# Reading a minibinder's interface with the DsbD N-terminal domain

The starting design is a 74-residue minibinder that lays two helices against its target, a thiol:disulfide interchange protein DsbD N-terminal domain-containing protein from Acidobacteriota.

Target sequence: MNAMRLGLCALILAGFAAAQDFPPGSRAPSIEYFPPEITTVYRGHAKPVQLQFRIASGFHINSNRPKQEYLKKTELKLDAPTDIAILKVTYPAGEDRSFPFSPDEKLSVYTGDFAVAVSVRPLKTVLPTKYAVHGTLKYQACDNAACYPPKQMPVSFEIKVVKDPNANKRRNPAQSPHAHR

Starting design: EEEEEEEEEEDDDDGGGRRRRVTIRELRRRIRFILRYIERIRGLPETTPEDREEIRELERIVERFERRLRRRER

Co-folded model of the target and the binder:
Amino acid sequence: MNAMRLGLCALILAGFAAAQDFPPGSRAPSIEYFPPEITTVYRGHAKPVQLQFRIASGFHINSNRPKQEYLKKTELKLDAPTDIAILKVTYPAGEDRSFPFSPDEKLSVYTGDFAVAVSVRPLKTVLPTKYAVHGTLKYQACDNAACYPPKQMPVSFEIKVVKDPNANKRRNPAQSPHAHR
Amino acid sequence: EEEEEEEEEEDDDDGGGRRRRVTIRELRRRIRFILRYIERIRGLPETTPEDREEIRELERIVERFERRLRRRER
Repeated sequence: MNAMRLGLCALILAGFAAAQDFPPGSRAPSIEYFPPEITTVYRGHAKPVQLQFRIASGFHINSNRPKQEYLKKTELKLDAPTDIAILKVTYPAGEDRSFPFSPDEKLSVYTGDFAVAVSVRPLKTVLPTKYAVHGTLKYQACDNAACYPPKQMPVSFEIKVVKDPNANKRRNPAQSPHAHR
Repeated sequence: EEEEEEEEEEDDDDGGGRRRRVTIRELRRRIRFILRYIERIRGLPETTPEDREEIRELERIVERFERRLRRRER
């Protein structure tokens, strides 16, 4: 098999890669998370909660829909109490930008400040009190030269569930959870 | 009979009617980028099983790109 230059780049070495191009021992720089103020939600109703983040200057992260398979998307994973439904997680659109390490391609990225919206719905029968939702944001940060390994950071927010003042006006026929299951 | 409000999210579909071909030069840059990324993982003071699996996955991607290069340079 006559592979023309195939193994040559993979073959060696080495030496031109970058002794000390990047700080050793660094995954990604941390991004900042700004927890929202407690959000009041009527039980049985959906309401969005905005999770705010800030990316340090000189860095970007991949959007939730990167264009290249080897880039890791920004992804929020939530662990909510059973009585609090997570209906939808909405990410902002990425910005298409080119960078020196990939000048012929546009990357879909976030820079600076961005927010992820989470639509929550407390069950109609949940006790009206405060609930915490926990989770993690997984992201891969990059500078102008290359990307770092992905990083996860903890996030959380609180909601205050209150009774819907109009609940009794609807005469909901399925007011009790009579599940034959 | 009031339905519960439901937020809908529009899908970001940038795939319209346009498909871009990756050039030979771009394939080489992707391989180089992935190899550099692997070196960043190997440069961590400690790697996890997840990190090592990531390297294996990246190596599979490189192999696929190298096969595409061989086909286009034949």

On the binder's first helix, Arg25, Arg29 and Arg30 form salt bridges with target Asp104 and Glu105. Binder Phe33 rests against target Tyr70, Leu71, Phe101 and Cys147, while binder Tyr37 and Arg40 reach the stretch from target Gln140 to Pro149. The second helix meets target Glu69, Tyr70 and Lys72.

All structures and binding outcomes here are computed, not measured. Each mutant is made from, and compared with, the current lead, which is initially the starting design.

## Around target Glu69 and Glu105

Q: Is predicted binding gained or reduced with R64L?

A: Reduced. Arg64, on the binder's second helix, forms a salt bridge with target Glu69, which uncharged leucine cannot do. That is a plausible cause, but the mutant has no reliable pose, so its contacts are uncertain.

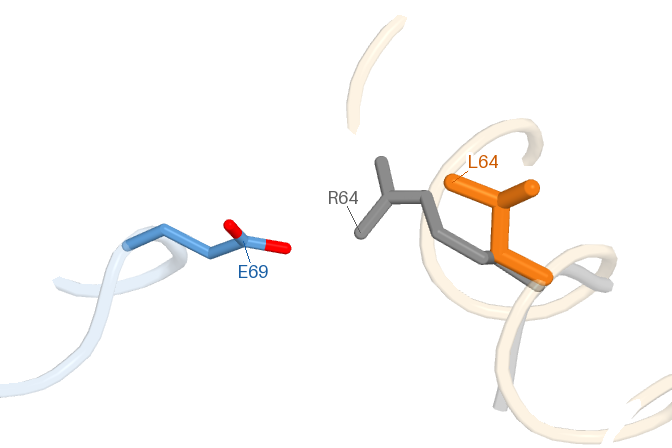
R64L beside target Glu69, with the old side chain gray, the new one orange and the target's residues blue. Dashes in these pictures mark polar contacts in a single prediction; the discussion ignores those that don't recur across predictions.

Q: Is the binder predicted to bind the target better with E26R+F65Y?

A: Yes, better. On the first helix, binder Glu26 holds a negative charge close to target Glu105; arginine removes that repulsion and still lies against it. On the second, Tyr65 keeps phenylalanine's contact with target Tyr70, and its hydroxyl adds a hydrogen bond to target Glu69. Either change could help, and this mutant cannot separate them. Both are carried forward in the new lead.

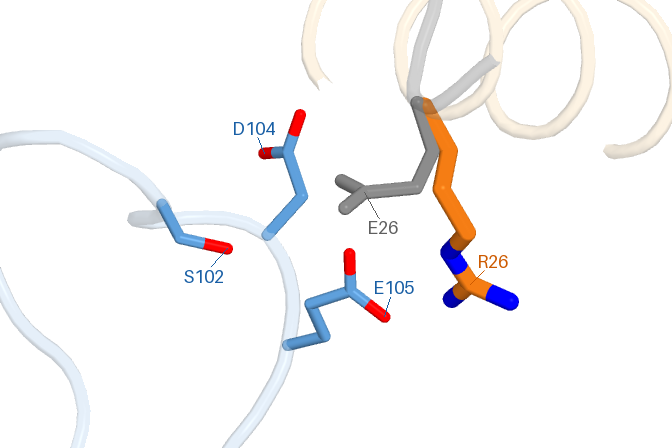
E26R with target Ser102, Asp104 and Glu105.

Q: Does the R30F mutant lose or gain predicted affinity relative to the current lead?

A: It loses affinity. Binder Arg30 both touches target Tyr70 and pairs with target Glu105. Phenylalanine trades the salt bridge for packing against target Leu71 and Cys147. The pose shifts, and although binder Arg26 gains a bridge to target Asp104, binder Phe33 loses target Tyr70 and Leu71. The new ring seems to compete for a surface that is already covered.

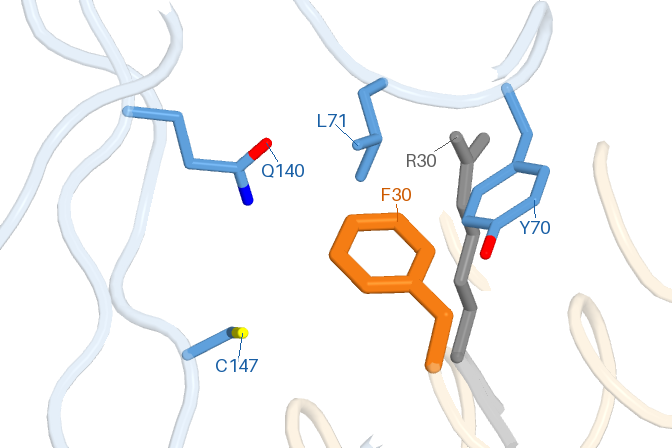
R30F with target Tyr70, Leu71, Gln140 and Cys147, the old binder overlaid on the new pose.

## The first helix's end and the surface around target Tyr70

Q: Is modelled binding gained or reduced with L44E?

A: Neither; it is about the same. Leu44, at the end of the binder's first helix, leans on target Arg27. Glutamate forms no salt bridge with that arginine and only grazes target Pro149. The pose shifts and binder Asp51 loses its own bridge to target Arg27, so this edge appears to tolerate some rearrangement.

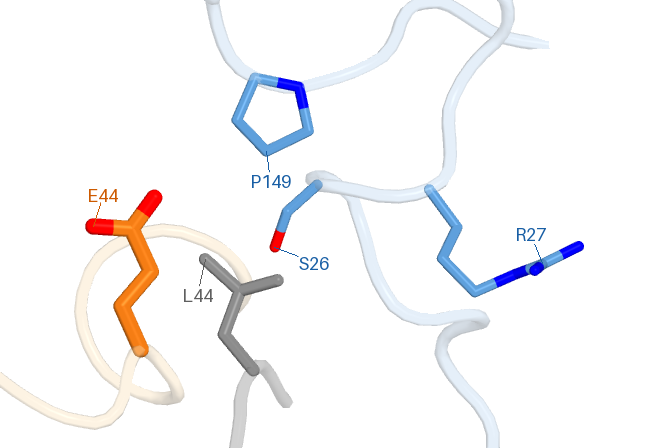
L44E with target Ser26, Arg27 and Pro149.

Q: Is the binder expected to bind better with Y65N?

A: No, much worse. Binder Tyr65 hydrogen-bonds to target Glu69 and packs against target Tyr70, whereas asparagine keeps no lasting contact. It can donate hydrogen bonds, but it is probably too short to reach and has no ring to pack with.

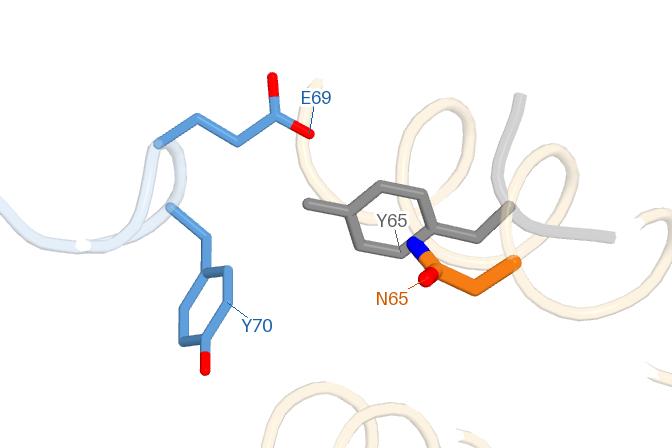
Y65N with target Glu69 and Tyr70.

Q: Does F33T+I34L lose or gain predicted affinity?

A: Neither, to any clear degree. Mid-way along the first helix, Thr33 gives up phenylalanine's contacts with target Tyr70, Leu71 and Cys147, but stays against target Phe101 and hydrogen-bonds to its backbone. Leu34 touches target Tyr70 as isoleucine does. Binder Tyr37 also picks up target Cys147, and the backbone of binder Glu46 bonds to target Arg27. These additions may offset the lost packing.

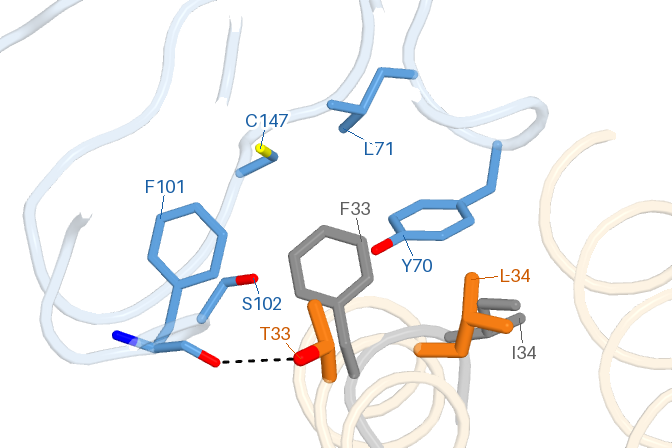
F33T+I34L with target Tyr70, Leu71, Phe101, Ser102 and Cys147.

## The binder's loops and the surface around target Pro149

Q: Is predicted binding gained or reduced with P45G?

A: Gained, by a large margin. Position 45 lies in the loop between the binder's helices, and neither proline nor glycine has a stable contact with the target. The new contacts are elsewhere: binder Tyr37 packs against target Cys147, and binder Leu44 against target Pro149. Replacing rigid proline with flexible glycine may let the helix end settle, though the contacts alone hardly explain so large a gain. This mutant becomes the current lead.

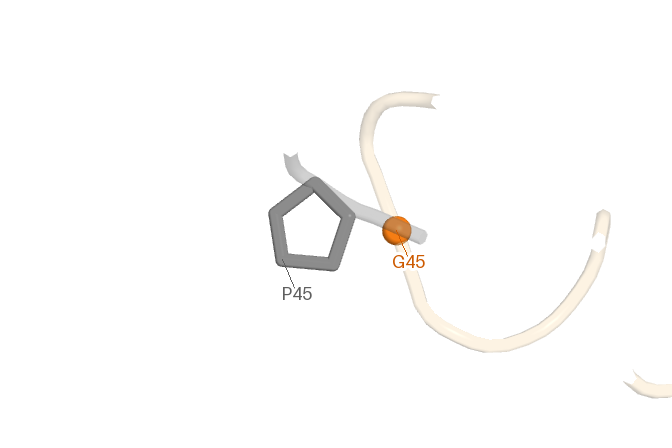
P45G, with no target residue near enough to be drawn.

Q: Is the binder predicted to bind better with L44I+E54D?

A: No, worse. Binder Leu44 now touches target Arg27 and Pro149, and isoleucine holds neither. On the second helix, the shorter Asp54 preserves glutamate's salt bridge with target Lys72. The pose shifts: binder Glu57 gains a bridge to that lysine, but binder Arg25 loses its bridge to target Asp104 and binder Tyr37 leaves target Cys147. Isoleucine's branching near the backbone may fit poorly, although neither change is tested alone.

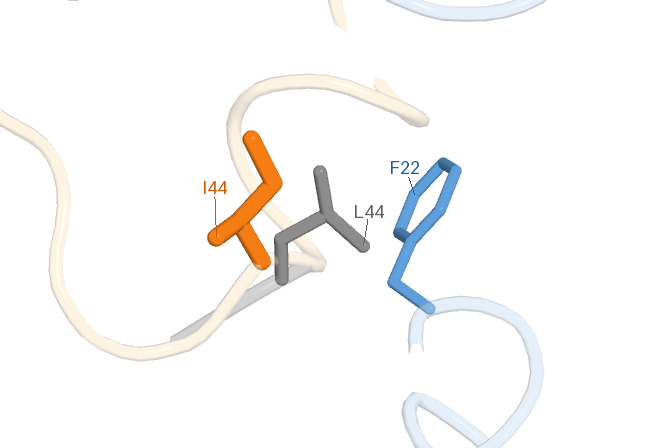
L44I with target Phe22, the old binder overlaid on the new pose.

Q: Does D12E+Y37T lose or gain modelled affinity against the current lead?

A: Neither; it is roughly level. Binder loop position 12 has no regular target contact with either acid. Binder Tyr37 hydrogen-bonds to target Gln140 and covers target Cys147, Tyr148 and Pro149; threonine retains only Cys147, adding a hydrogen bond to its backbone. Some packing is lost elsewhere too, but binder Arg26 gains salt bridges with target Asp104 and Glu105, which may compensate.

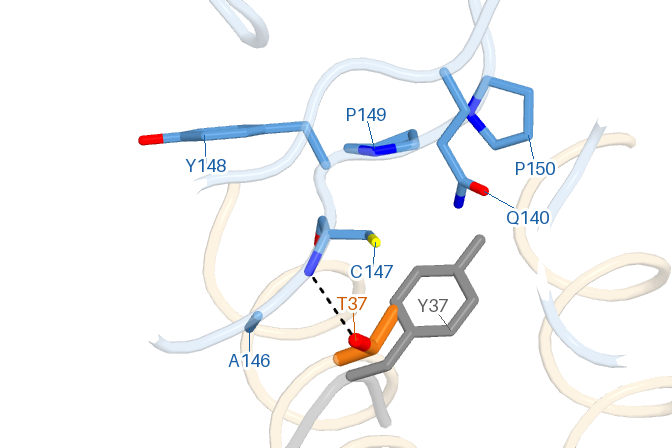
Y37T with target Gln140 and the stretch from Ala146 to Pro150.

## Arginines along the two helices

Q: Is predicted binding gained or reduced with R64Y?

A: Reduced. Tyrosine gives up binder Arg64's salt bridge with target Glu69 and finds no lasting partner. Binder Ile61 also loses touch with Glu69, and a new bridge from binder Arg26 to target Glu105 does not make up the difference. As with leucine, the missing positive charge is a likely cause.

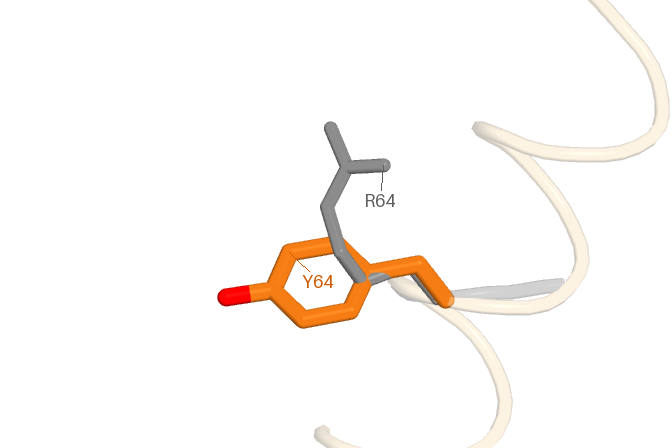
R64Y, the old binder overlaid on the new pose, with no target residue near enough to be drawn.

Q: Is the binder expected to bind better with R36L+L44Y?

A: No, far worse. Arg36, on the binder's first helix, only brushes target Phe101, Ala145 and Ala146, and leucine loses even that. Tyr44 touches target Arg27 and Pro149 as leucine does, but the pose shifts. The contacts do not account for a drop this large; the lost charge, the bulkier ring or both could be responsible.

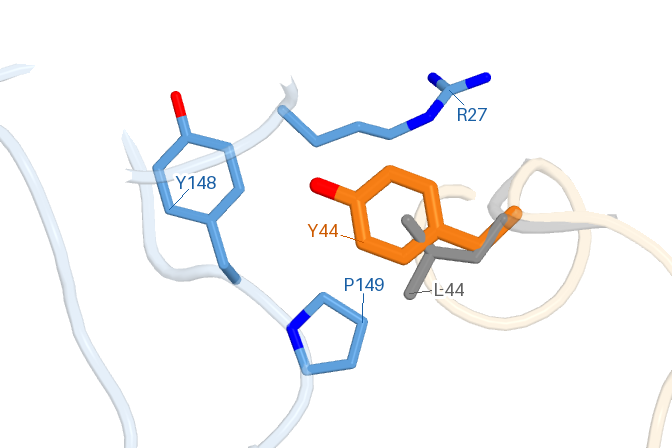
L44Y with target Arg27, Tyr148 and Pro149, the old binder overlaid on the new pose.

Q: Does F33L+R40Y lose or gain predicted affinity?

A: It loses a great deal. Binder Arg40 forms a salt bridge with target Asp143 and hydrogen bonds to target Tyr148 and the Ala146 backbone. Tyrosine replaces this network with simple packing against target Tyr148 and Pro149, while binder Leu33 keeps only target Phe101. The pose shifts, with binder Leu44 leaving target Pro149 and binder Tyr65 leaving target Tyr70. Since an earlier mutant tolerates reduced packing at position 33, suspicion falls mainly on losing the arginine.

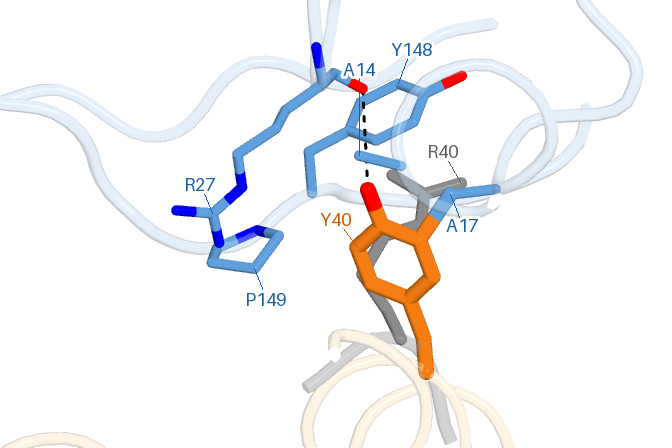
R40Y with target Ala14, Ala17, Arg27, Tyr148 and Pro149, the old binder overlaid on the new pose.

## Both helices, from target Lys72 to Cys147

Q: Is modelled binding gained or reduced with E54K+L58A?

A: Reduced. Binder Glu54 pairs with target Lys72; lysine reverses the charge and lies against target Pro149 and Pro150 instead. Alanine removes binder Leu58's faint contact with target Tyr70. Binder Glu57 takes over the bridge to Lys72, but binder Arg25 loses its bridge to target Asp104 and binder Tyr37 its hydrogen bond to target Gln140. The cost may therefore be spread across the interface, and either change could contribute.

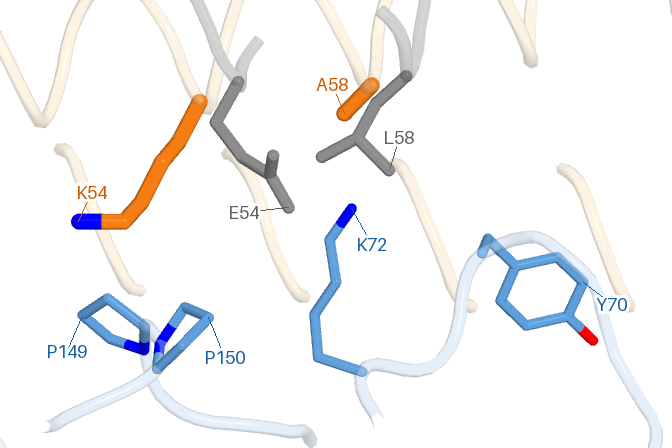
E54K+L58A with target Tyr70, Lys72, Pro149 and Pro150.

Q: Is the binder predicted to bind better with I34F+L44V?

A: No, much worse. In the current lead, binder Ile34 packs against target Tyr70, and binder Leu44 against target Arg27 and Pro149. Phenylalanine might crowd the first site and valine might fall short at the second, but the modelled pose is too uncertain to support either explanation.

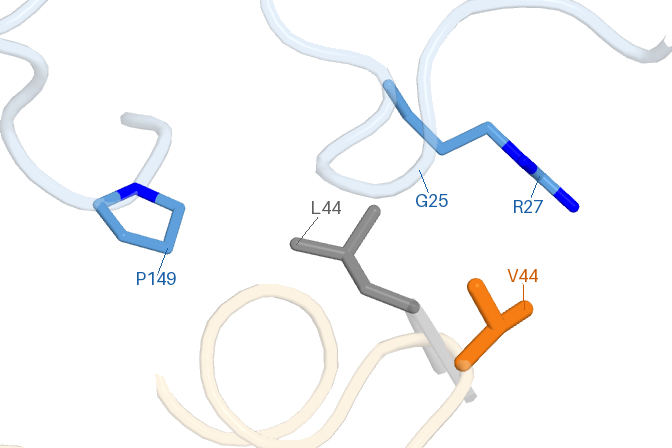
L44V with target Gly25, Arg27 and Pro149.

Q: Does R64K lose or gain predicted affinity relative to the current lead?

A: Neither; it is about the same. Lysine preserves binder Arg64's salt bridge with target Glu69. Taken with leucine and tyrosine, this suggests that the position needs a positive charge, and either long basic side chain can supply it.

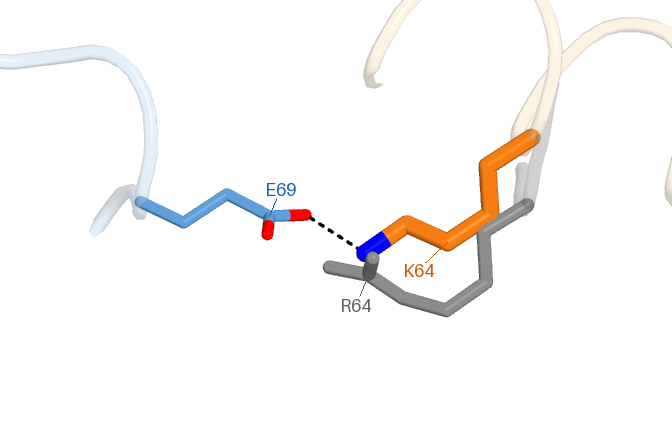
R64K with target Glu69.

Q: Is predicted binding gained or reduced with F33M+R40N?

A: Greatly reduced. Binder Met33 keeps target Tyr70 and Phe101 but loses Leu71 and Cys147. Binder Asn40, short and neutral, replaces arginine's network with a hydrogen bond to the target's Cys147 backbone. The pose shifts, separating binder Tyr37 from target Cys147 and binder Asp51 from target Arg27. Arg40 again looks important, although both mutants that replace it also alter position 33.

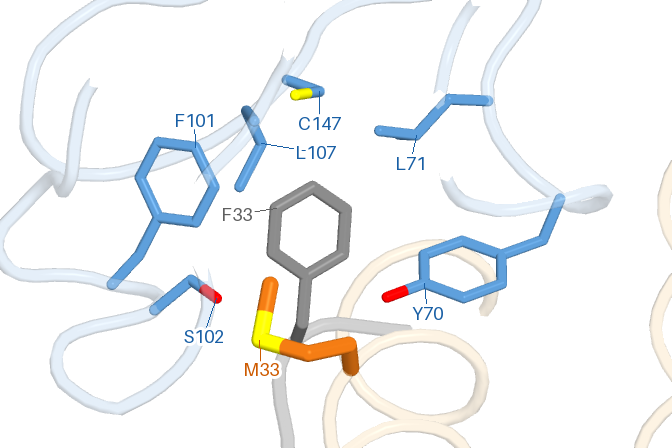
F33M with target Tyr70, Leu71, Phe101, Ser102, Leu107 and Cys147.

Q: Is the binder expected to bind better with Y65D?

A: No, worse. Aspartate loses binder Tyr65's contacts with target Glu69 and Tyr70, and binder Arg30 loses its bridge to target Glu105. Neutral asparagine fares even worse here, so the missing reach and ring are a likelier explanation than repulsion from Glu69.

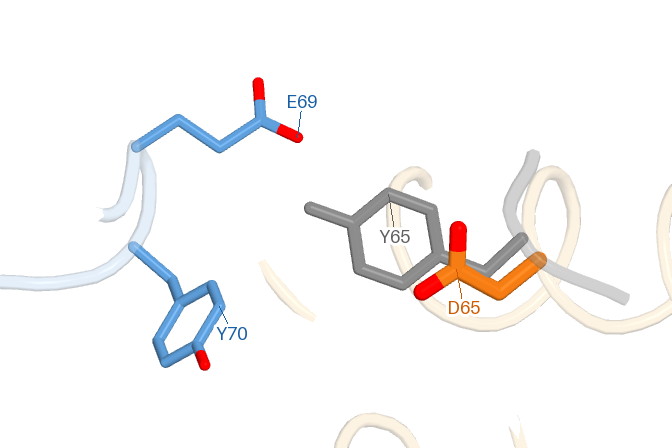
Y65D with target Glu69 and Tyr70.

Q: Does E57D lose or gain modelled affinity?

A: Neither; it is essentially unchanged. Position 57, on the binder's second helix, has no persistent target contact with either acid, so shortening the side chain probably disturbs little.

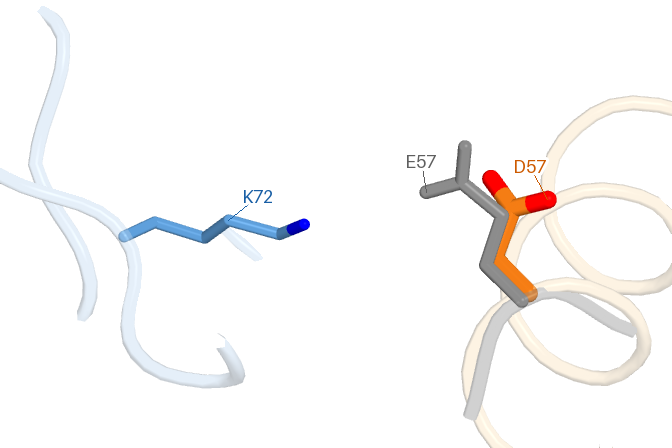
E57D with target Lys72.

## What the target wants from a binder

The best design overall carries E26R+P45G+F65Y. It is predicted to bind far better than the starting design, and its interface is modelled with confidence.

Final design: EEEEEEEEEEDDDDGGGRRRRVTIRRLRRRIRFILRYIERIRGLGETTPEDREEIRELERIVERYERRLRRRER

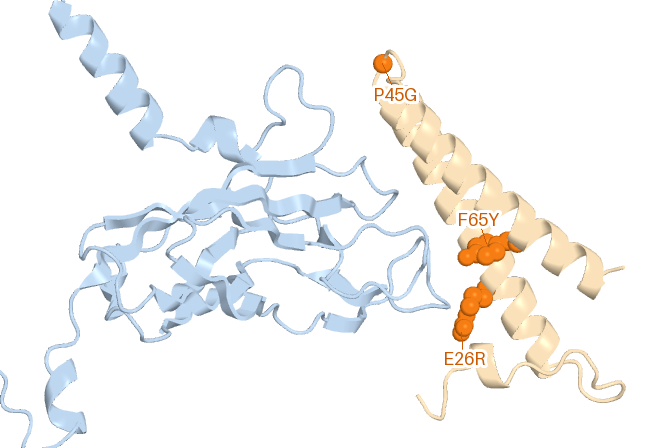
The whole final complex, with the target pale blue, the binder pale orange and the side chains that differ from the start shown as orange spheres.

The predictions favor positive side chains facing the target's acidic loops: arginines at binder positions 25, 26, 29 and 30 near target Asp104 and Glu105, arginine at 40 for target Asp143, and arginine or lysine at 64 for target Glu69. Binder Asp51 and Glu54 supply the opposite charge for target Arg27 and Lys72.

They also favor tyrosine at binder position 65, where it both packs against target Tyr70 and hydrogen-bonds to target Glu69. Binder Phe33, Ile34, Tyr37 and Ile61 provide much of the remaining packing, though mutants with threonine at 33 or 37 hold level, each with a new backbone hydrogen bond and a second change. Glycine is strongly preferred to proline at binder position 45, apparently by an indirect effect. With that glycine present, leucine is the safest choice at 44, although its replacements there come only in pairs of changes.

The predictions argue against uncharged side chains at binder position 64, short polar ones at 65, phenylalanine at 30, and replacing Arg40 together with Phe33. On this target, trading a well-placed salt bridge for extra packing tends to lower predicted affinity.